Engineer: How does a small helical binder hold a surface crowded with arginines, whose long side chains offer both positive charge and room for packing? The target is the YiiD C-terminal domain-containing protein from Stutzerimonas urumqiensis.

Target sequence: MTAELDFLQQTLHQDIPLTRAMGLTVTEWDGRRLCLELPLEPNINHQLSMFGGSLYSGAVLAGWGWLTLRLGAAELDDCHVVIQHAEVSYPRPADGTARALCEGPSDEQWSRFEQTLRRRGRARLALRTWVLNPANEEAVRFDGHFVVQRDDA

Starting minibinder: MTLYERRMAELNAVEARMEEVFAPMDAAHRDLKAIAEGKPTASGLTKEQLEARLAELEVQLEPVFEEFDKAWDAVFVDQ

A model of the two together, with the target as the first chain:
């Protein structure tokens, strides 16, 4: 597990204690693709599949985590990141361990976001994330608009 | 249309105007990098011409940034 994986997992569990109760772990980061895992057991619903709120949490935190790591790599780690608006659908149930994924925006979208954030101290970024069930089917499709502000902006 | 929707539409519009300036700036930076590497440019412009273009684009960007700050505050700060 890289230093970035450990950092993000500790940050999530410390700053968002619910993620510890959900058993959420950070499993992959290669500089572009982030993967989080959610076990079924603490997130099970009355129909023995994954609770929709836990699925949403995985989807939004994959985007949030992706931004947190990319901002750190860009030396913009003095920022506050929040979800502002999201559209989400649940095409398939998750009947086991789920994997929440974010691959980030295009390089052009990142460049626009970074330039605005550096020069004005605030910017928005649209991110798409997915949550896959054990059969690699989409349990969640997520399109979120994240608002980022530098701590003094 | 609600006040929020109108303010969000204005923020979206300002961001689109920012994009109209950022895109040619990015193209100019790619060409400057190509010149530094001894490669042909997409524009065919000299280093001096590209630097002048960037300076002009920076002038254009300043008032758009000021509008962005106002539109942002209208949506996220000034409720």
């Amino acid at each position: 597990m890289t230093a970035e994986l450990d950092f993000l997992q500790q940050t999530l569990h410390q700053d968002i204690p619910l993620t510890r109760a959900m058993g959420l772990t950070v499993t992959e980061w290669d500089g572009r693709r982030l993967c989080l895992e959610l076990p079924l057991e603490p997130n099970i619903n009355h129909q023995l599949s994954m609770f929709g709120g836990s699925l949403y949490s995985g989807a939004v935190l994959a985007g949030w985590g992706w931004l947190t790591l990319r901002l750190g790599a860009a030396e913009l780690d003095d920022c506050h990141v929040v979800i502002q608006h999201a559209e989400v659908s649940y095409p398939r149930p998750a009947d086991g361990t789920a994997r929440a994924l974010c691959e980030g925006p295009s390089d052009e979208q990142w460049s626009r976001f970074e330039q605005t954030l550096r020069r004005r101290g605030r910017a928005r970024l649209a991110l798409r994330t997915w949550v896959l069930n054990p059969a690699n089917e989409e349990a969640v499709r997520f399109d979120g608009h994240f608002v980022v502000q530098r701590d003094d902006a | 249309m609600t006040l929020y929707e109108r303010r969000m539409a204005e923020l979206n519009a300002v961001e689109a105007r920012m994009e109209e300036v950022f895109a040619p700036m990015d193209a100019a930076h790619r060409d400057l990098k190509a010149i530094a590497e001894g490669k042909p440019t997409a524009s065919g412009l000299t280093k001096e011409q590209l630097e002048a273009r960037l300076a002009e684009l920076e002038v254009q960007l300043e008032p758009v940034f000021e509008e962005f700050d106002k539109a942002w505050d209208a949506v996220f700060v000034d409720q």

Analyst: The site spans a helix and neighbouring strands, faced by two binder helices. All structures and binding outcomes here are computed by a prediction model, not measured. Residues numbered up to 79 are the binder's, and those from 84 upward are the target's.

Engineer: What does Asp69→Glu do in the binder's second helix?

Analyst: Predicted affinity falls. Glutamate keeps the salt bridge to the target's Arg120, and Glu62 adds another, but Trp72 stops packing against Gln149 and Asp26 loses its hydrogen bond to Gln115. The extra length may disturb the fit.

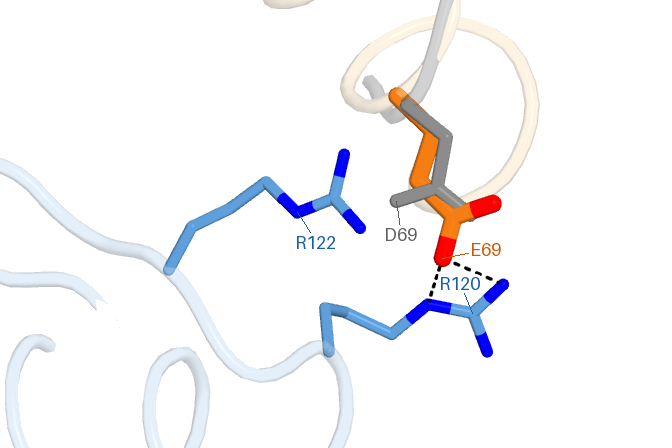
Asp69→Glu beside Arg120 and Arg122, with the old side chain gray, the new one orange and target residues blue. Each close-up shows one of several predicted models, with close polar atoms joined by dashes; some don't hold up in repeat predictions, and the text doesn't count them.

Engineer: And Asp69→Ser?

Analyst: The predicted effect is neutral. A hydrogen bond to Arg120 replaces the salt bridge, while Arg30 pairs with the target's Glu108. A short polar group seems adequate here, even without charge.

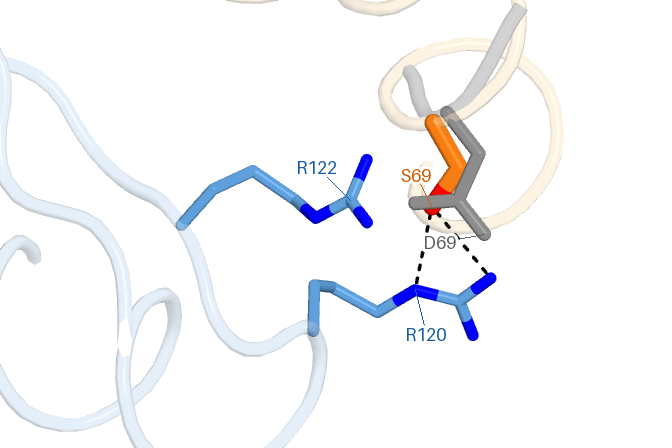
Asp69→Ser with the target's Arg120 and Arg122.

Engineer: What about Asp69→Gly?

Analyst: The modelled interaction gets much weaker. The Arg120 salt bridge goes, and glycine only grazes Arg120 and Arg122. It offers them no polar side chain and may also loosen the helix.

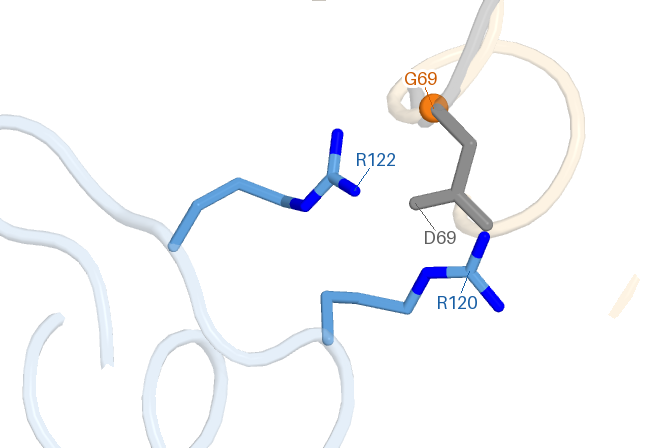
Asp69→Gly near the target's Arg120 and Arg122.

Engineer: How does Glu19→Asn fare in the first helix?

Analyst: This candidate is superior by the score and becomes the running best. Glutamate packs against Arg112 and forms a salt bridge, whereas asparagine hardly reaches it. Arg30 gains a salt bridge to Glu108, although Asp26 comes close to that like charge and loses its bond to Gln115. Those shifts also accompany serine and glycine at 69, so the contacts don't readily explain the gain.

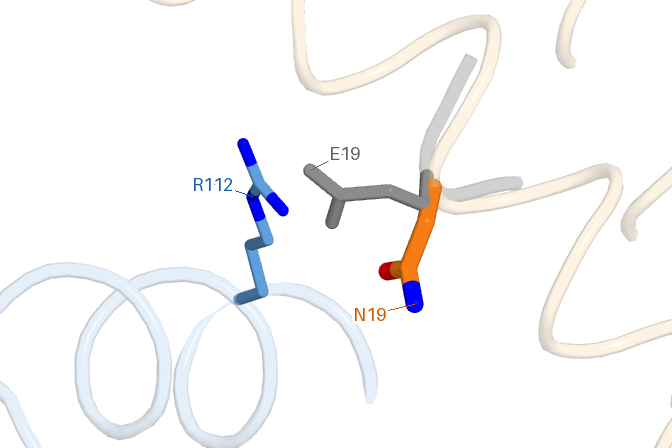
Glu19→Asn beside the target's Arg112.

Engineer: With Asn19 in place, what does Phe22→Tyr do?

Analyst: Predicted affinity holds about level. The ring still lies against Arg112 and Gln115, and its hydroxyl adds hydrogen bonds to Thr116, including the backbone. Losing the bridge between Arg30 and Glu108 may offset them.

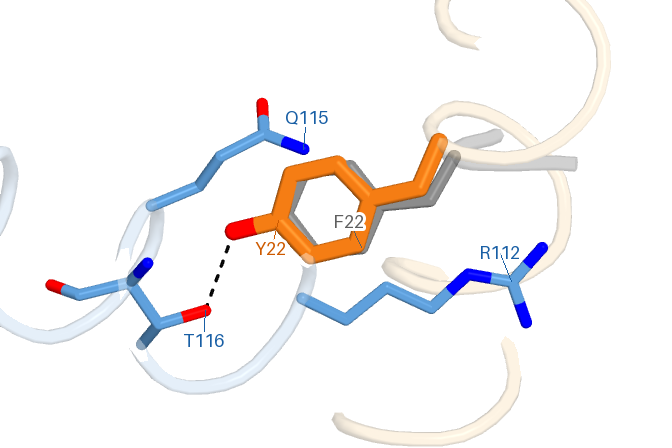
Phe22→Tyr with the target's Arg112, Gln115 and Thr116.

Engineer: And Phe68→Trp in the second helix?

Analyst: The candidate is comparable by the score. The larger ring keeps Thr116, Arg120 and Arg122 and reaches Ala123. Asn19 and Glu62 gain polar contacts, but Met18 leaves Thr116 and Trp72 loses its hydrogen bond to Gln149, suggesting an even trade.

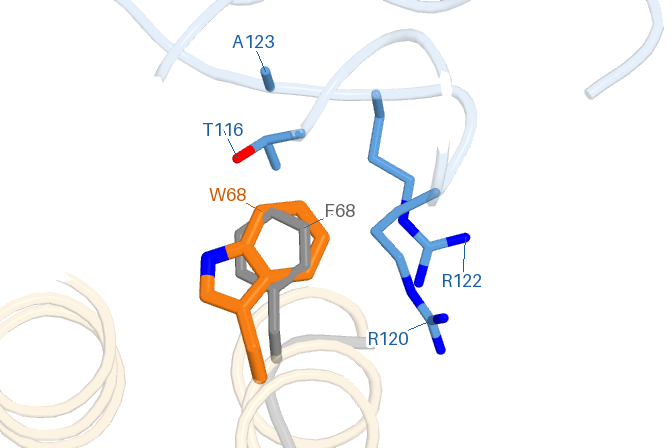
Phe68→Trp with the target's Thr116, Arg120, Arg122 and Ala123.

Engineer: What about Phe65→Tyr, one turn earlier?

Analyst: Predicted affinity rises, and Tyr65 joins Asn19 in the running best. The ring retains its packing against Arg119 and Arg120, adds Thr116, and hydrogen-bonds to Gln115. Glu58 also bonds to Gln115, and Asn19 to Arg112. Tyrosine probably suits this spot because its ring lies along the arginines while its hydroxyl finds a polar partner.

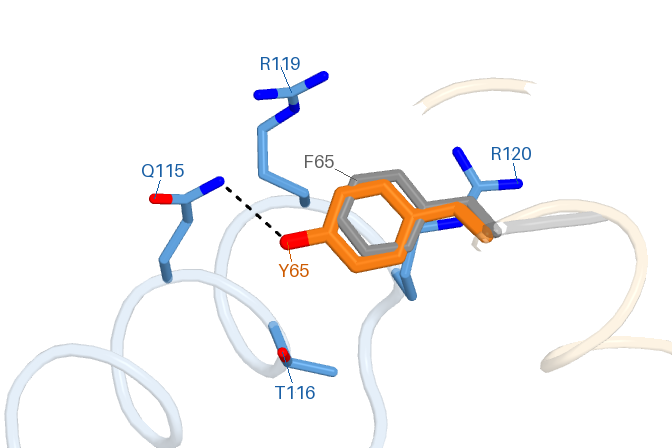
Phe65→Tyr with the target's Gln115, Thr116, Arg119 and Arg120.

Engineer: How does Phe22→Tyr fare alongside Tyr65?

Analyst: The predicted effect is again neutral. Phenylalanine here packs only against Arg112; tyrosine adds Gln115 and hydrogen bonds to Thr116. However, Tyr65 loses its packing against Thr116, so the two rings may compete for that patch.

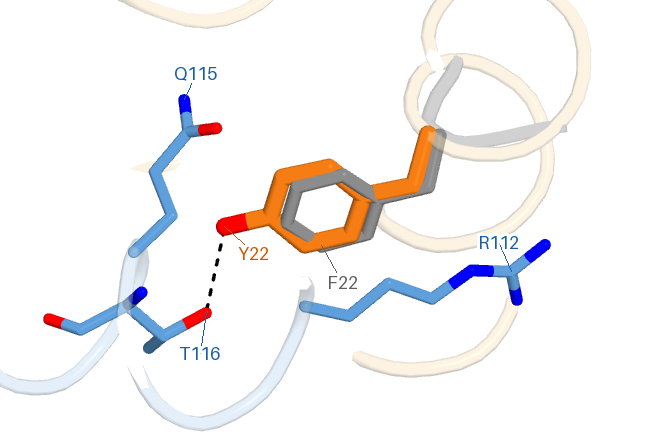
Phe22→Tyr beside the target's Arg112, Gln115 and Thr116.

Engineer: What does Glu58→Met do in the second helix?

Analyst: The modelled interaction stays about as strong. The salt bridge to Arg119 and hydrogen bond to Gln115 give way to packing against Gln115, and Tyr65 gains a bond to Thr116. This charge pair appears replaceable.

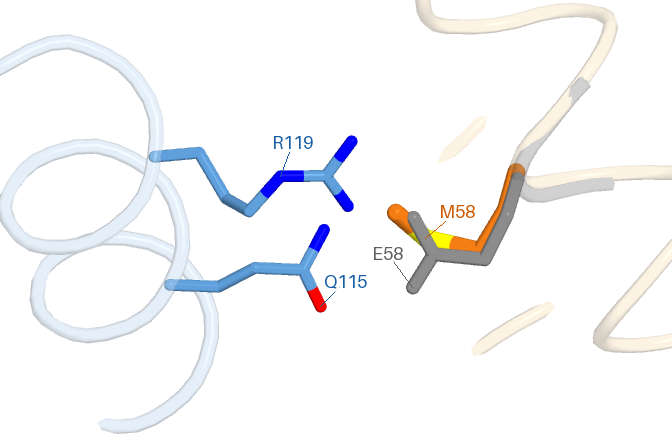
Glu58→Met with the target's Gln115 and Arg119.

Engineer: And Tyr4→Met, early in the first helix?

Analyst: Predicted affinity is essentially unchanged. In the running best, tyrosine only brushes Gln84, and methionine makes no lasting contact, so there seems little to lose.

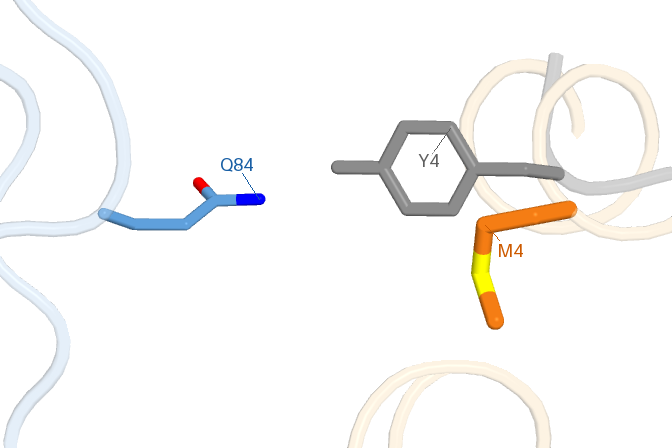
Tyr4→Met near the target's Gln84.

Engineer: What about Glu15→Gly, further along that helix?

Analyst: The predicted effect is strongly negative. The salt bridge to Arg124 becomes a backbone hydrogen bond, and the binder shifts. Leu11 and Asn12 move from Arg124 to Gln84, and Met18 from Thr116 to Arg124. Glutamate probably holds this end in register, and glycine's flexibility may add to the cost.

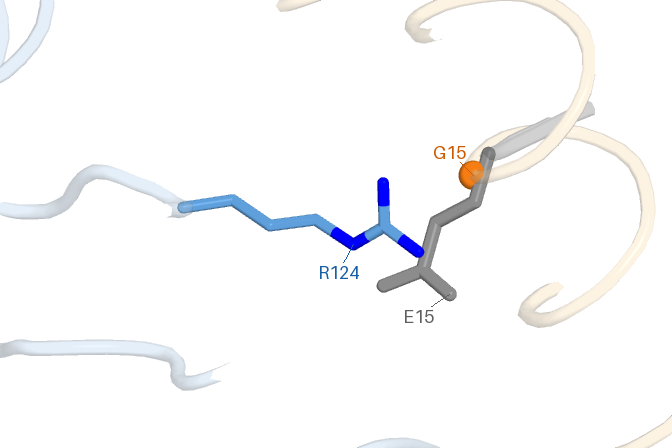
Glu15→Gly at the target's Arg124, with the old binder laid onto the new pose.

Engineer: How does Asp69→Trp fare?

Analyst: This candidate is far inferior by the score. Aspartate in the running best bridges both Arg120 and Arg122. Tryptophan instead packs against Arg122, Ala123, Arg124 and Val147, the patch Trp72 covers in the running best. The binder moves, breaking the target contacts that Leu11, Asn12 and Met18 make there. As with glutamate, extra size appears to fit poorly.

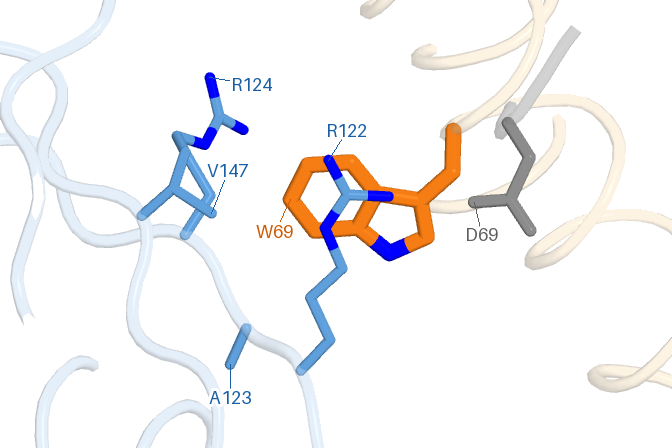
Asp69→Trp with the target's Arg122, Ala123, Arg124 and Val147, the old binder laid onto the new pose.

Engineer: And Met25→Asn in the first helix?

Analyst: The modelled interaction gets weaker. Either residue merely skims Gln115, but Glu58 and Tyr65 both lose their hydrogen bonds to it. Methionine may support those neighbours indirectly.

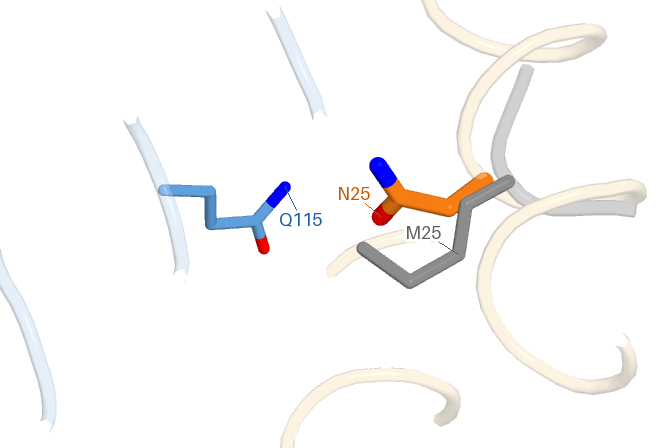
Met25→Asn near the target's Gln115.

Engineer: What does Glu15→Trp do?

Analyst: Predicted affinity falls. The ring packs against Arg124 in place of the salt bridge, while Leu11 and Trp72 lose their packing there. Together with the glycine result, this suggests that Arg124 prefers an acidic partner at this position.

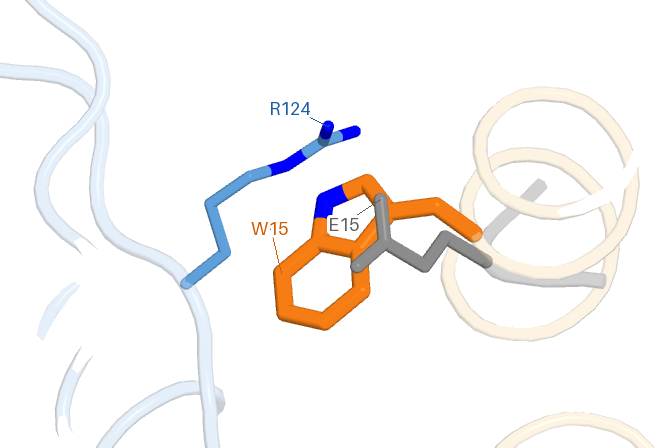
Glu15→Trp beside the target's Arg124.

Engineer: What about Met1→Pro at the binder's N-terminus?

Analyst: The predicted effect is negligible. Neither residue holds a contact with the target, and a proline in this terminal loop is unlikely to disturb the helix.

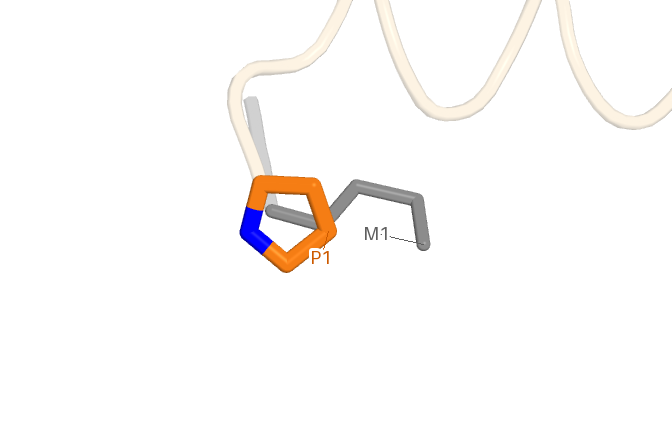
Met1→Pro, with no target residue close enough to draw.

Engineer: How does Leu61→Asp fare in the second helix?

Analyst: Predicted affinity falls sharply. Leucine has only marginal contact with Gln115, and aspartate with Arg119, forming no salt bridge. Further off, Asp26 loses its bridge to Arg112, while Asn19 and Phe22 gain packing. The local contacts explain little; perhaps a charge here upsets the packing between the binder's helices.

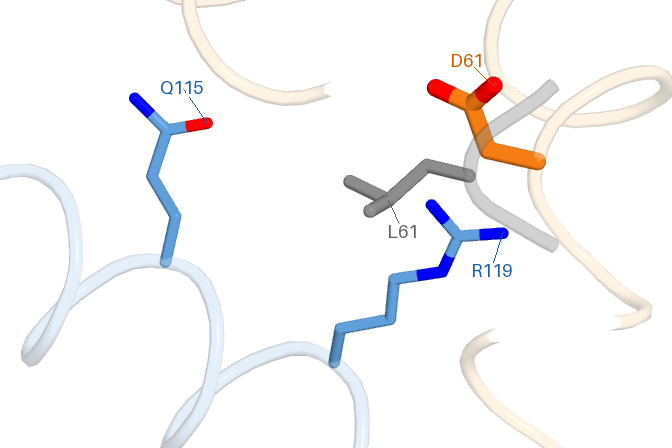
Leu61→Asp with the target's Gln115 and Arg119.

Engineer: And Ala13→Lys in the first helix?

Analyst: The candidate is about equal by the score. Neither side chain engages the target, so the added positive charge presumably stays clear of its arginines.

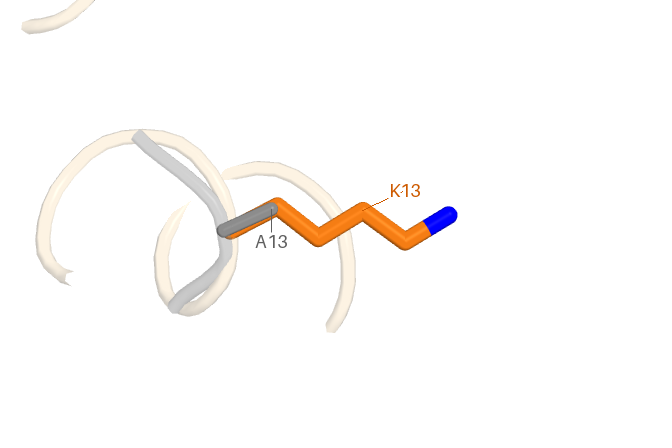
Ala13→Lys, with no target residue close enough to draw.

Engineer: What does Ala23→Glu do, in the same helix?

Analyst: The modelled interaction is much the same. Like alanine, glutamate sits at the fringe of Arg112 and forms no salt bridge. A nearby opposite charge seems insufficient by itself.

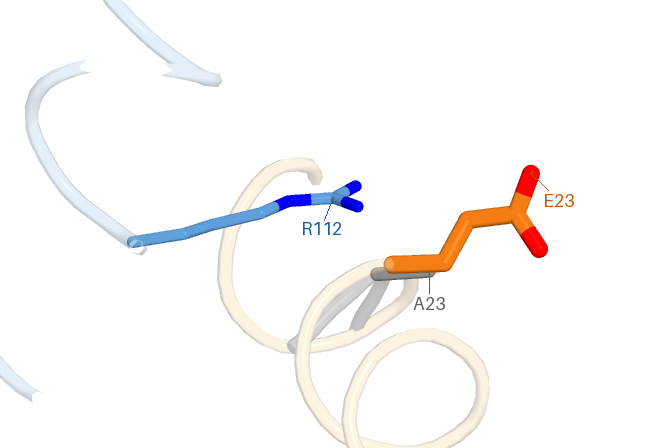
Ala23→Glu near the target's Arg112.

Engineer: Which design is best overall?

Analyst: The one carrying two replacements, Glu19→Asn and Phe65→Tyr. It is far superior to the start by the score, and its interface is predicted with confidence.

Final sequence: MTLYERRMAELNAVEARMNEVFAPMDAAHRDLKAIAEGKPTASGLTKEQLEARLAELEVQLEPVYEEFDKAWDAVFVDQ

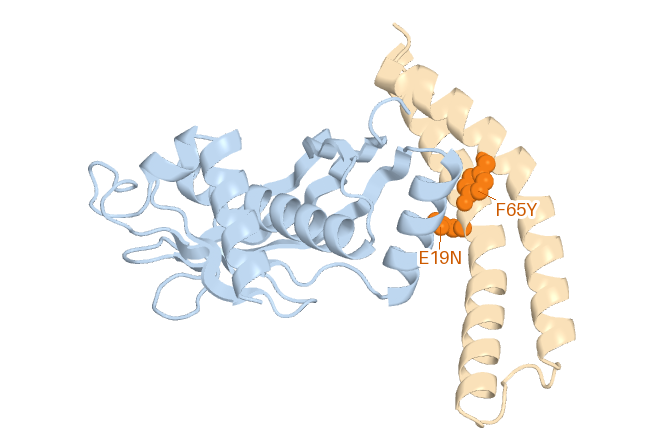
The final complex, with the target pale blue, the binder pale orange and the side chains of Glu19→Asn and Phe65→Tyr as orange spheres.

Engineer: What does this target want from a binder?

Analyst: The predictions favor aromatic rings laid along its arginines, with polar partners placed around them. Tyr65 covers Arg119 and Arg120 while bonding to Gln115. Phe22 meets Arg112 and Phe68 meets Arg120 and Arg122, with tyrosine and tryptophan tolerated there, respectively. Trp72 and Phe76 cover the strands around Val147, though neither is varied here.

Position 15 favors glutamate against Arg124, and position 69 a short polar side chain, aspartate or serine, against Arg120. Asp26, Arg30, Glu62 and Asp73 supply further modelled salt bridges. Yet more charge pairing is not always favored: asparagine outperforms glutamate at 19, and methionine matches it at 58.

The predictions argue against glycine or tryptophan at 15 and 69, and against lengthening Asp69 to glutamate. They also favor keeping the hydrophobic Met25 and Leu61 over short polar replacements, however little those two touch the target.